# Fitting a nanobody to a BrnT family toxin

The site on this BrnT family toxin from Pseudomonadota posed a mixed chemical problem. Its strands and helices offered largely nonpolar side chains, while neighboring loops carried charges, so a binder had to cover greasy surface without stranding polar groups. Every structure and outcome here was computed, and no affinity was measured.

Target sequence: MDIEYDPAKDLANLAKHGLSLARAAELDVRAYIADDRFSEPRFRLYGYIDGEACCVAGTMRGETIRVISLRRAHAKEMRRYV

Starting nanobody: EVQLLESGGGLVQPGGSLRLSCAASGRISRALALAWFRQAPGKERELVSEITMNGDIRYADSVKGRFTISRDNSKNTLYLQMNSLKPEDTAVYYCNALYLRGLRFLNYWGQGTLVTVSS

Folding the sequences together gives this model.
Amino acid sequence: MDIEYDPAKDLANLAKHGLSLARAAELDVRAYIADDRFSEPRFRLYGYIDGEACCVAGTMRGETIRVISLRRAHAKEMRRYV
Amino acid sequence: EVQLLESGGGLVQPGGSLRLSCAASGRISRALALAWFRQAPGKERELVSEITMNGDIRYADSVKGRFTISRDNSKNTLYLQMNSLKPEDTAVYYCNALYLRGLRFLNYWGQGTLVTVSS
């Protein structure tokens, strides 16, 4: 799968969250959050990676997602959005 | 490949009502978002309403309170109930479905259904 991310952001994400941005491709998506998908370039995806609740933040680059961050999602976020 | 087919458009007088349907060939429960767009002659296509996979709904300000988006996952159909129609609502209405395959967004569009609001 095509995954786009900044290597520097990947290192920062690994240090902060213990997750490489490359793992965003494994997300089983359950929620999609954006203010306006045609004018807002940034969005969030909530779902599961290996049974763990996760949140991917990204921007659009053409039809491909540029991944900004990947973190575990809090239970209240999953209750609210999923 | 998902195919979308709109129906329910027609000619209606101001103040009238129409219900648009969009039948999908793929599971709409798997779509990230489903939406209705419209394009009036000489204007850009604009969002009318959107419902996300997690149930969040939004409306354009110009239709809020008059239009209602809904979906029926068992019938694989998206709906738009349009009440209190105005001449400004005249447009071709398009169904849109946004899917995610891997990390690639896939937008599918129907061919549109014409709504004309005129005396």
């Amino acid at each position: 799968m095509d995954i786009e991310y900044d290597p520097a952001k990947d290192l920062a994400n690994l240090a902060k969250h213990g997750l490489s941005l490359a793992r965003a491709a494994e997300l089983d998506v359950r929620a999609y959050i954006a203010d306006d998908r045609f004018s807002e370039p940034r969005f969030r995806l909530y779902g599961y990676i290996d049974g763990e609740a996760c949140c991917v933040a990204g921007t659009m680059r053409g039809e491909t997602i540029r991944v900004i961050s990947l973190r575990r999602a809090h239970a209240k976020e999953m209750r609210r959005y999923v | 490949e998902v195919q979308l087919l709109e129906s329910g458009g027609g000619l209606v007088q101001p103040g009238g009502s129409l219900r648009l349907s969009c039948a999908a060939s793929g599971r709409i429960s798997r779509a990230l978002a489903l939406a209705w767009f419209r394009q009036a002659p000489g204007k850009e296509r604009e969002l009318v309403s959107e419902i996300t996979m997690n149930g969040d709904i939004r409306y354009a300000d110009s239709v809020k309170g008059r239009f209602t988006i809904s979906r029926d996952n068992s019938k694989n159909t998206l709906y738009l109930q349009m009440n209190s129609l105005k001449p400004e609502d005249t447009a071709v209405y398009y169904c849109n479905a946004l899917y995610l395959r891997g990390l690639r967004f896939l937008n599918y569009w129907g061919q549109g259904t014409l709504v004309t609001v005129s005396s």

Numbering runs sequentially along each chain, without an antibody scheme. All mutations were in the nanobody, each mutant being built on and compared with the current lead, initially the starting design.

## Leucine 100 to proline, phenylalanine 105 to leucine

In CDR3, Leu100 grazed target Val29, Leu45 and Ile65, while Phe105 lay against target Phe43, Met60 and Ile65 and formed a backbone hydrogen bond with target Glu63. The mutant was predicted to bind far worse. No reliable pose emerged, leaving loop distortion by proline and lost packing as untested explanations.

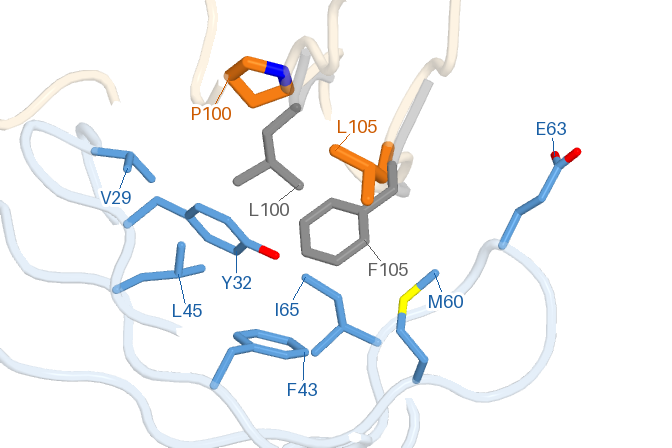
Leucine 100 to proline and phenylalanine 105 to leucine, overlaid on the earlier pose near target Phe43, Met60 and Ile65, with old side chains gray, new ones orange and target residues blue. Each close-up shows one of several predicted models, with close polar atoms joined by dashes; a bond that most other predictions lack is treated as absent in the text.

## Leucine 32 to alanine, asparagine 54 to aspartate

Leu32 in CDR1 rested on target Tyr32. Asn54 in CDR2 touched target Ala31 and hydrogen-bonded to the Tyr32 backbone. Predicted binding was far worse, with no dependable pose. Alanine offers less nonpolar surface and aspartate lacks a side-chain hydrogen-bond donor, so either could have contributed.

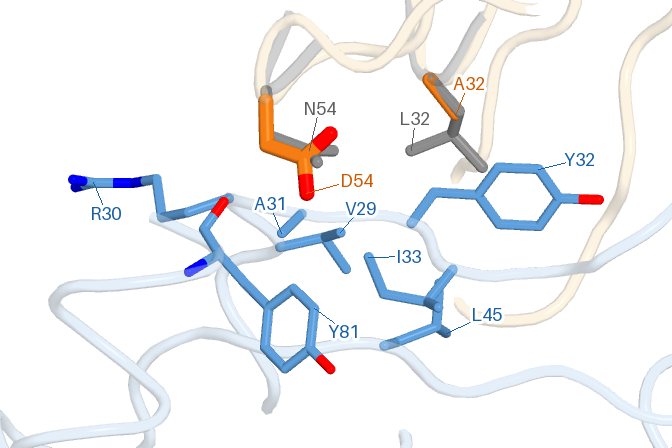
Leucine 32 to alanine and asparagine 54 to aspartate, overlaid on the earlier pose near target Ala31 and Tyr32.

## Leucine 32 to serine, glycine 102 to arginine

Leu32 leaned on target Tyr32, whereas Gly102 in CDR3 had no lasting contact. This pair was also predicted to bind far worse. Its placement was uncertain, though small, polar serine plausibly made a poor partner for the aromatic ring.

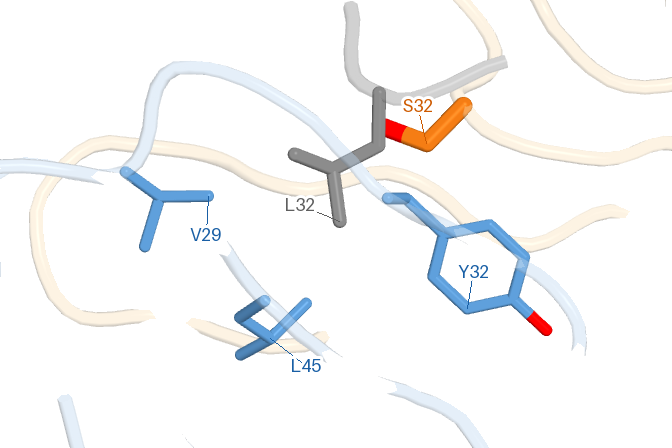
Leucine 32 to serine beside target Val29, Tyr32 and Leu45.

## Phenylalanine 105 to methionine

Phe105 sat against target Phe43, Met60 and Ile65. The mutant was predicted to bind better and became the current lead. Met105 kept those partners and the backbone bond to target Glu63, and also reached target Tyr32. Binder Asn107 gained a hydrogen bond to target Arg37. A flexible nonpolar chain may have fitted this patch more closely than a rigid ring.

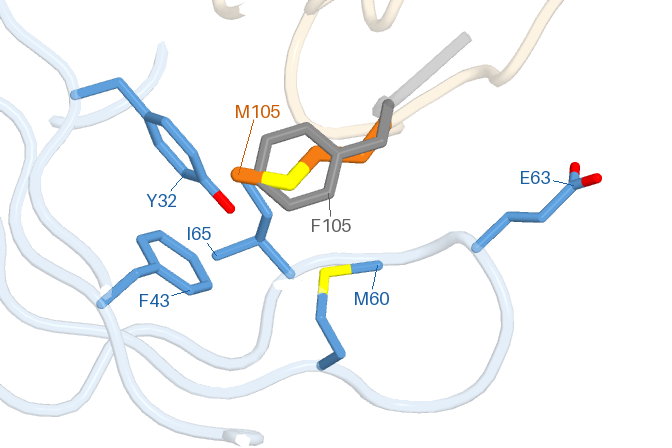
Phenylalanine 105 to methionine among target Tyr32, Phe43, Met60 and Ile65.

## Leucine 103 to tryptophan

Leu103 in CDR3 contacted target Ile3, Ala25 and Ile65, sharing a backbone hydrogen bond with the last. Tryptophan was predicted to bind better and was carried forward. It extended the packing to target Ala24 and Leu45 and traded the Ile65 hydrogen bond for one to the Ala25 backbone. Binder Leu106 and Trp109 also met target Glu63 and Phe38, respectively. The indole probably filled this hydrophobic pocket more completely.

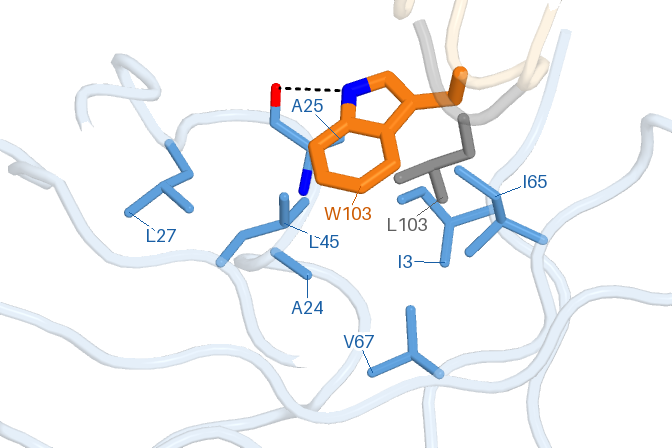
Leucine 103 to tryptophan among target Ile3, Ala24, Ala25, Leu45 and Ile65.

## Asparagine 96 to tyrosine, leucine 98 to valine

In CDR3, Asn96 hydrogen-bonded to target Arg37, and Leu98 lay against target Tyr32 and Arg37. The prediction was for far worse binding. Neither replacement held a steady contact. Three more links disappeared: binder Phe37 against target Phe38, the salt bridge from binder Glu50 to target Arg37, and the hydrogen bond from binder Arg58 to the target Asp35 backbone. The pair seemed to have dislodged this target loop.

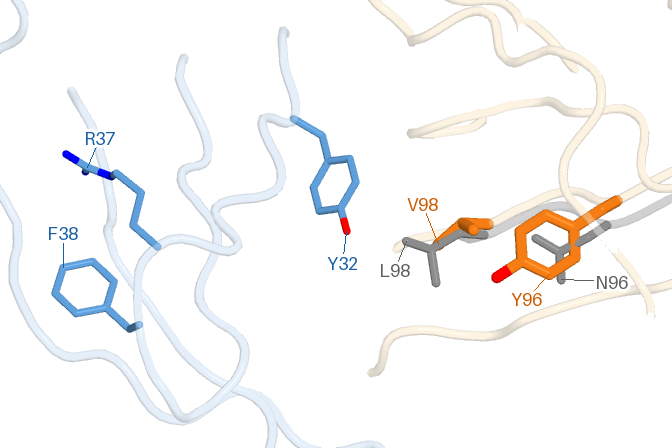
Asparagine 96 to tyrosine and leucine 98 to valine near target Tyr32, Arg37 and Phe38.

## Glycine 102 to asparagine, arginine 104 to leucine

Gly102 brushed target Met1, and Arg104 formed a salt bridge with target Glu63. Predicted binding was about the same, and the current lead stayed. Asn102 still skimmed Met1, Leu104 only grazed target Glu63 and Thr64, and binder Trp103 lost its hydrogen bond to target Ala25. Both lost polar links were apparently dispensable here.

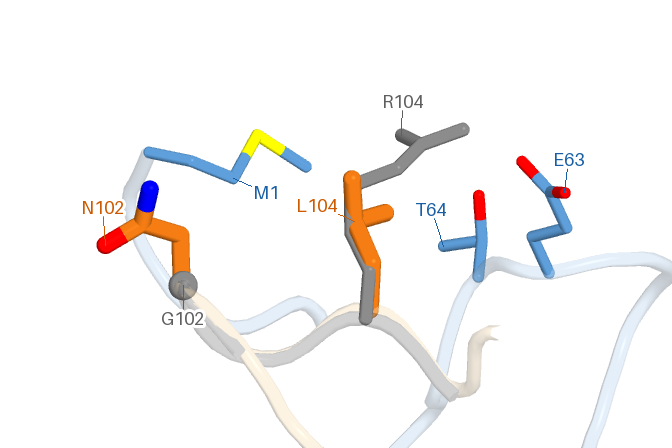
Glycine 102 to asparagine and arginine 104 to leucine near target Met1, Glu63 and Thr64.

## Leucine 32 to valine, asparagine 107 to arginine

Leu32 contacted target Tyr32, and Asn107 in CDR3 hydrogen-bonded to target Arg37. The mutant was predicted to bind worse. Val32 still met Tyr32, but Arg107 merely brushed target Met60. Binder Phe37, Glu50 and Arg58 lost their earlier links, although Arg58 gained a salt bridge with target Asp36. Repulsion between Arg107 and target Arg37 was one possible cause, and the shorter valine another.

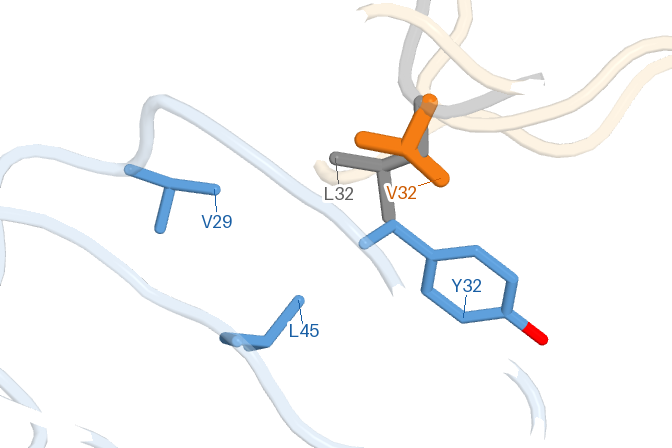
Leucine 32 to valine beside target Val29, Tyr32 and Leu45.

## Tryptophan 103 to glycine

Trp103 lay among target Ile3, Ala24, Ala25, Leu45 and Ile65. With glycine, the nanobody was predicted to bind worse. Only a backbone hydrogen bond to target Asp2 replaced that packing, and binder Met53, Asn54 and Leu98 also lost contacts. Binder Leu100 settled against target Met1 and Val29, apparently too little to offset the emptied pocket.

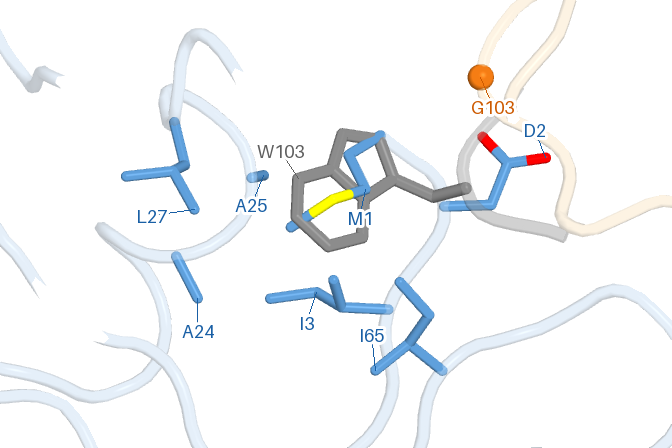
Tryptophan 103 to glycine near target Asp2, Ile3, Ala25 and Ile65.

## Glycine 102 to valine

Gly102 made only glancing contact with target Met1. The mutant was predicted to bind about equally well and was not kept. Val102 found no steady partner, suggesting that a side chain here had little to engage.

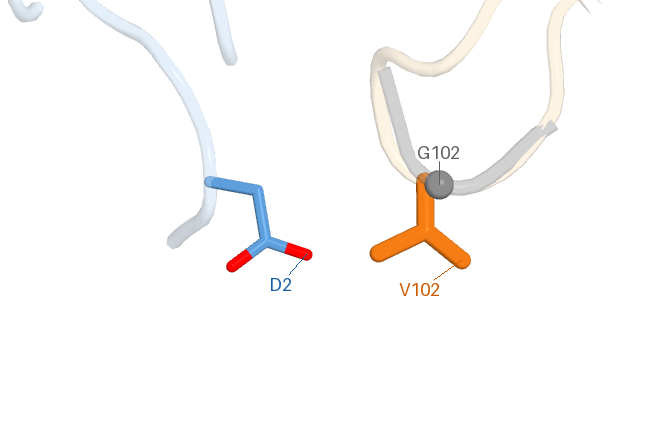
Glycine 102 to valine near target Asp2.

## Leucine 34 to methionine, asparagine 54 to glutamine

Leu34 in CDR1 had no persistent contact, while Asn54 touched target Ala31 and bonded to the target Tyr32 backbone. Together the mutations were predicted to bind better, giving a new current lead. Met34 just reached target Arg37, and Gln54 preserved both of asparagine's interactions. These similar contacts did not explain the gain or show which mutation supplied it.

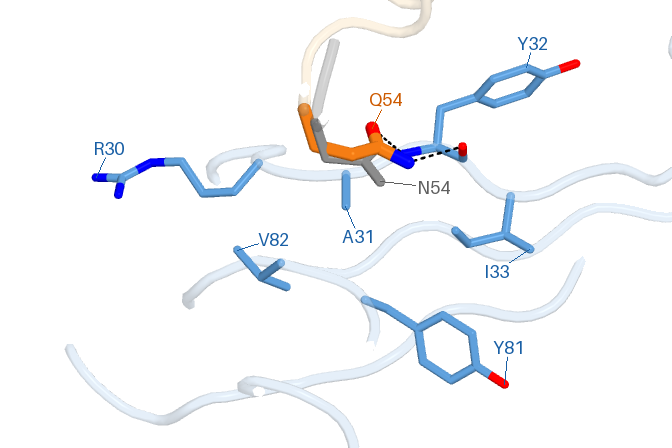
Asparagine 54 to glutamine beside target Ala31, Tyr32 and Tyr81.

## Asparagine 96 to arginine, glycine 102 to proline

Asn96 hydrogen-bonded to target Arg37, and Gly102 skimmed target Met1. Binding was predicted to be far worse. Pro102 still brushed Met1, but Arg96 had no stable partner, and the links from binder Phe37, Glu50 and Arg58 vanished. As with tyrosine, a bulky residue at 96 may have crowded target Arg37, here adding like charge, though proline's share was unknown.

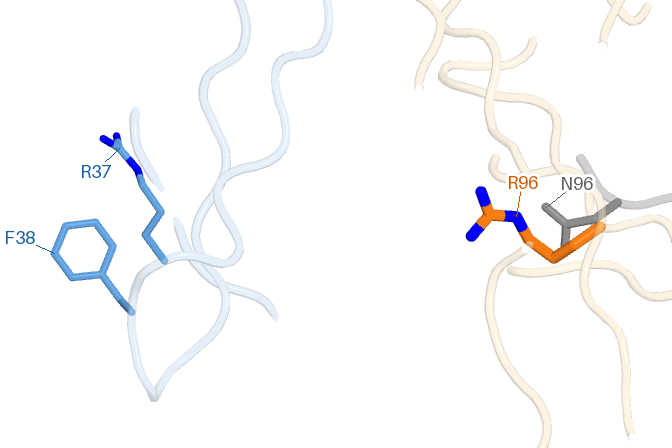
Asparagine 96 to arginine near target Arg37 and Phe38.

## Leucine 32 to isoleucine

In the current lead, Leu32 touched both target Tyr32 and Leu45. Its isomer was predicted to bind worse. Ile32 kept Tyr32 but lost Leu45. Branching closer to the backbone probably put its bulk in the wrong place, consistent with the earlier valine mutant.

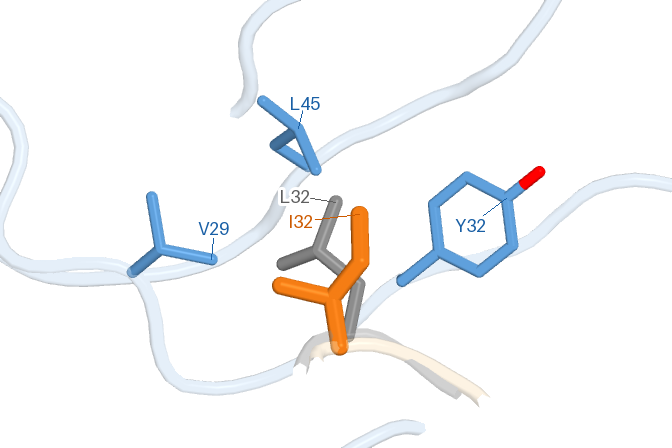
Leucine 32 to isoleucine beside target Val29, Tyr32 and Leu45.

## Glutamine 54 to serine, methionine 105 to leucine

Gln54 contacted target Ala31 and the Tyr32 backbone, and Met105 spanned target Tyr32, Phe43, Met60 and Ile65. This mutant was predicted to bind worse. Ser54 bonded instead to the target Tyr81 backbone, while Leu105 and binder Ala33 both lost target Tyr32. Shorter side chains probably loosened the hold on that tyrosine from two directions.

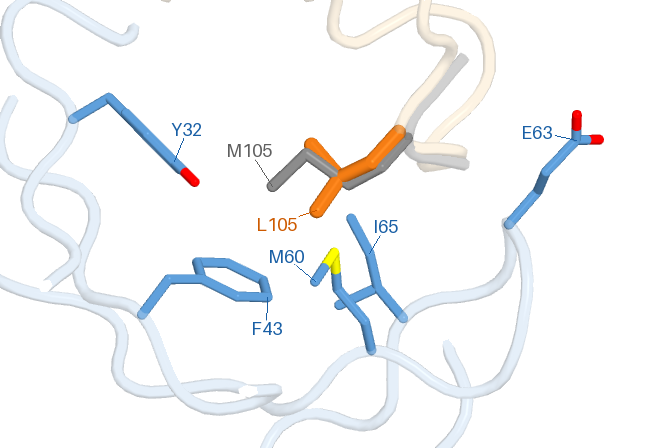
Methionine 105 to leucine among target Tyr32, Phe43, Met60 and Ile65.

## Tryptophan 103 to phenylalanine, methionine 105 to histidine

Trp103 and Met105 occupied adjoining nonpolar patches that shared target Ile65. The double mutant was predicted to bind far worse. Phe103 exchanged target Leu45 for Val67 and formed a backbone bond with Ile65, while His105 lost target Tyr32 but kept its other partners. Such modest changes hardly explained the size of the drop, though burying polar histidine may have been costly.

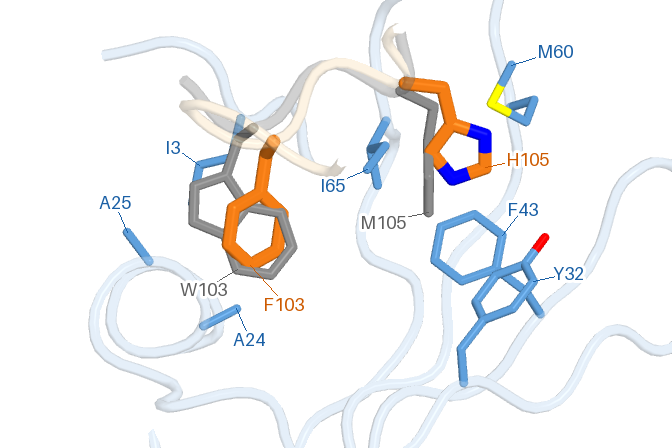
Tryptophan 103 to phenylalanine and methionine 105 to histidine near target Ile3, Phe43, Met60 and Ile65.

## Threonine 52 to lysine

Thr52 in CDR2 lightly touched target Tyr32. Predicted binding was essentially unchanged, so the current lead stood. Lys52 lay along Tyr32 and hydrogen-bonded to the target Ala34 backbone, gains perhaps offset by the cost of immobilizing a long, charged chain.

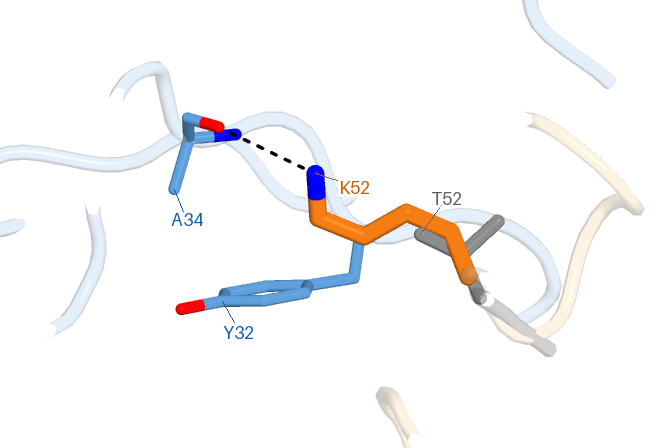
Threonine 52 to lysine beside target Tyr32 and Ala34.

## The resulting design

The best design carried leucine 34 to methionine, asparagine 54 to glutamine, leucine 103 to tryptophan and phenylalanine 105 to methionine. It was predicted to bind far better than the start, with a confidently modelled interface.

Final nanobody: EVQLLESGGGLVQPGGSLRLSCAASGRISRALAMAWFRQAPGKERELVSEITMQGDIRYADSVKGRFTISRDNSKNTLYLQMNSLKPEDTAVYYCNALYLRGWRMLNYWGQGTLVTVSS

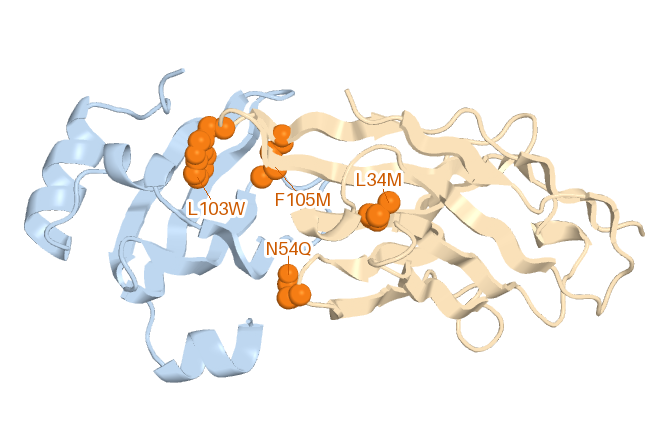
The final complex, with the target pale blue, the binder pale orange and side chains differing from the start as orange spheres.

## What this target wanted

The predictions favored large tryptophan at binder 103, in the pocket around target Ile3, Ala25 and Leu45, and flexible methionine at 105, reaching from target Phe43 and Met60 to Tyr32. That tyrosine was also held by binder Leu32, Ala33, Leu98 and an amide at 54, where glutamine was favored together with Met34. Target Arg37 was best served by the binder's small, neutral Asn96 and Asn107 and acidic Glu50, with binder Phe37 and Trp109 on neighboring target Phe38.

Binder positions 52, 102 and 104 tolerated some substitutions without predicted gain. The predictions argued against emptying position 103 or replacing Leu32, even with its isomer. Judging only from double mutants, they also disfavored leucine or histidine at 105, aspartate or serine at 54, and bulky or positive side chains facing target Arg37.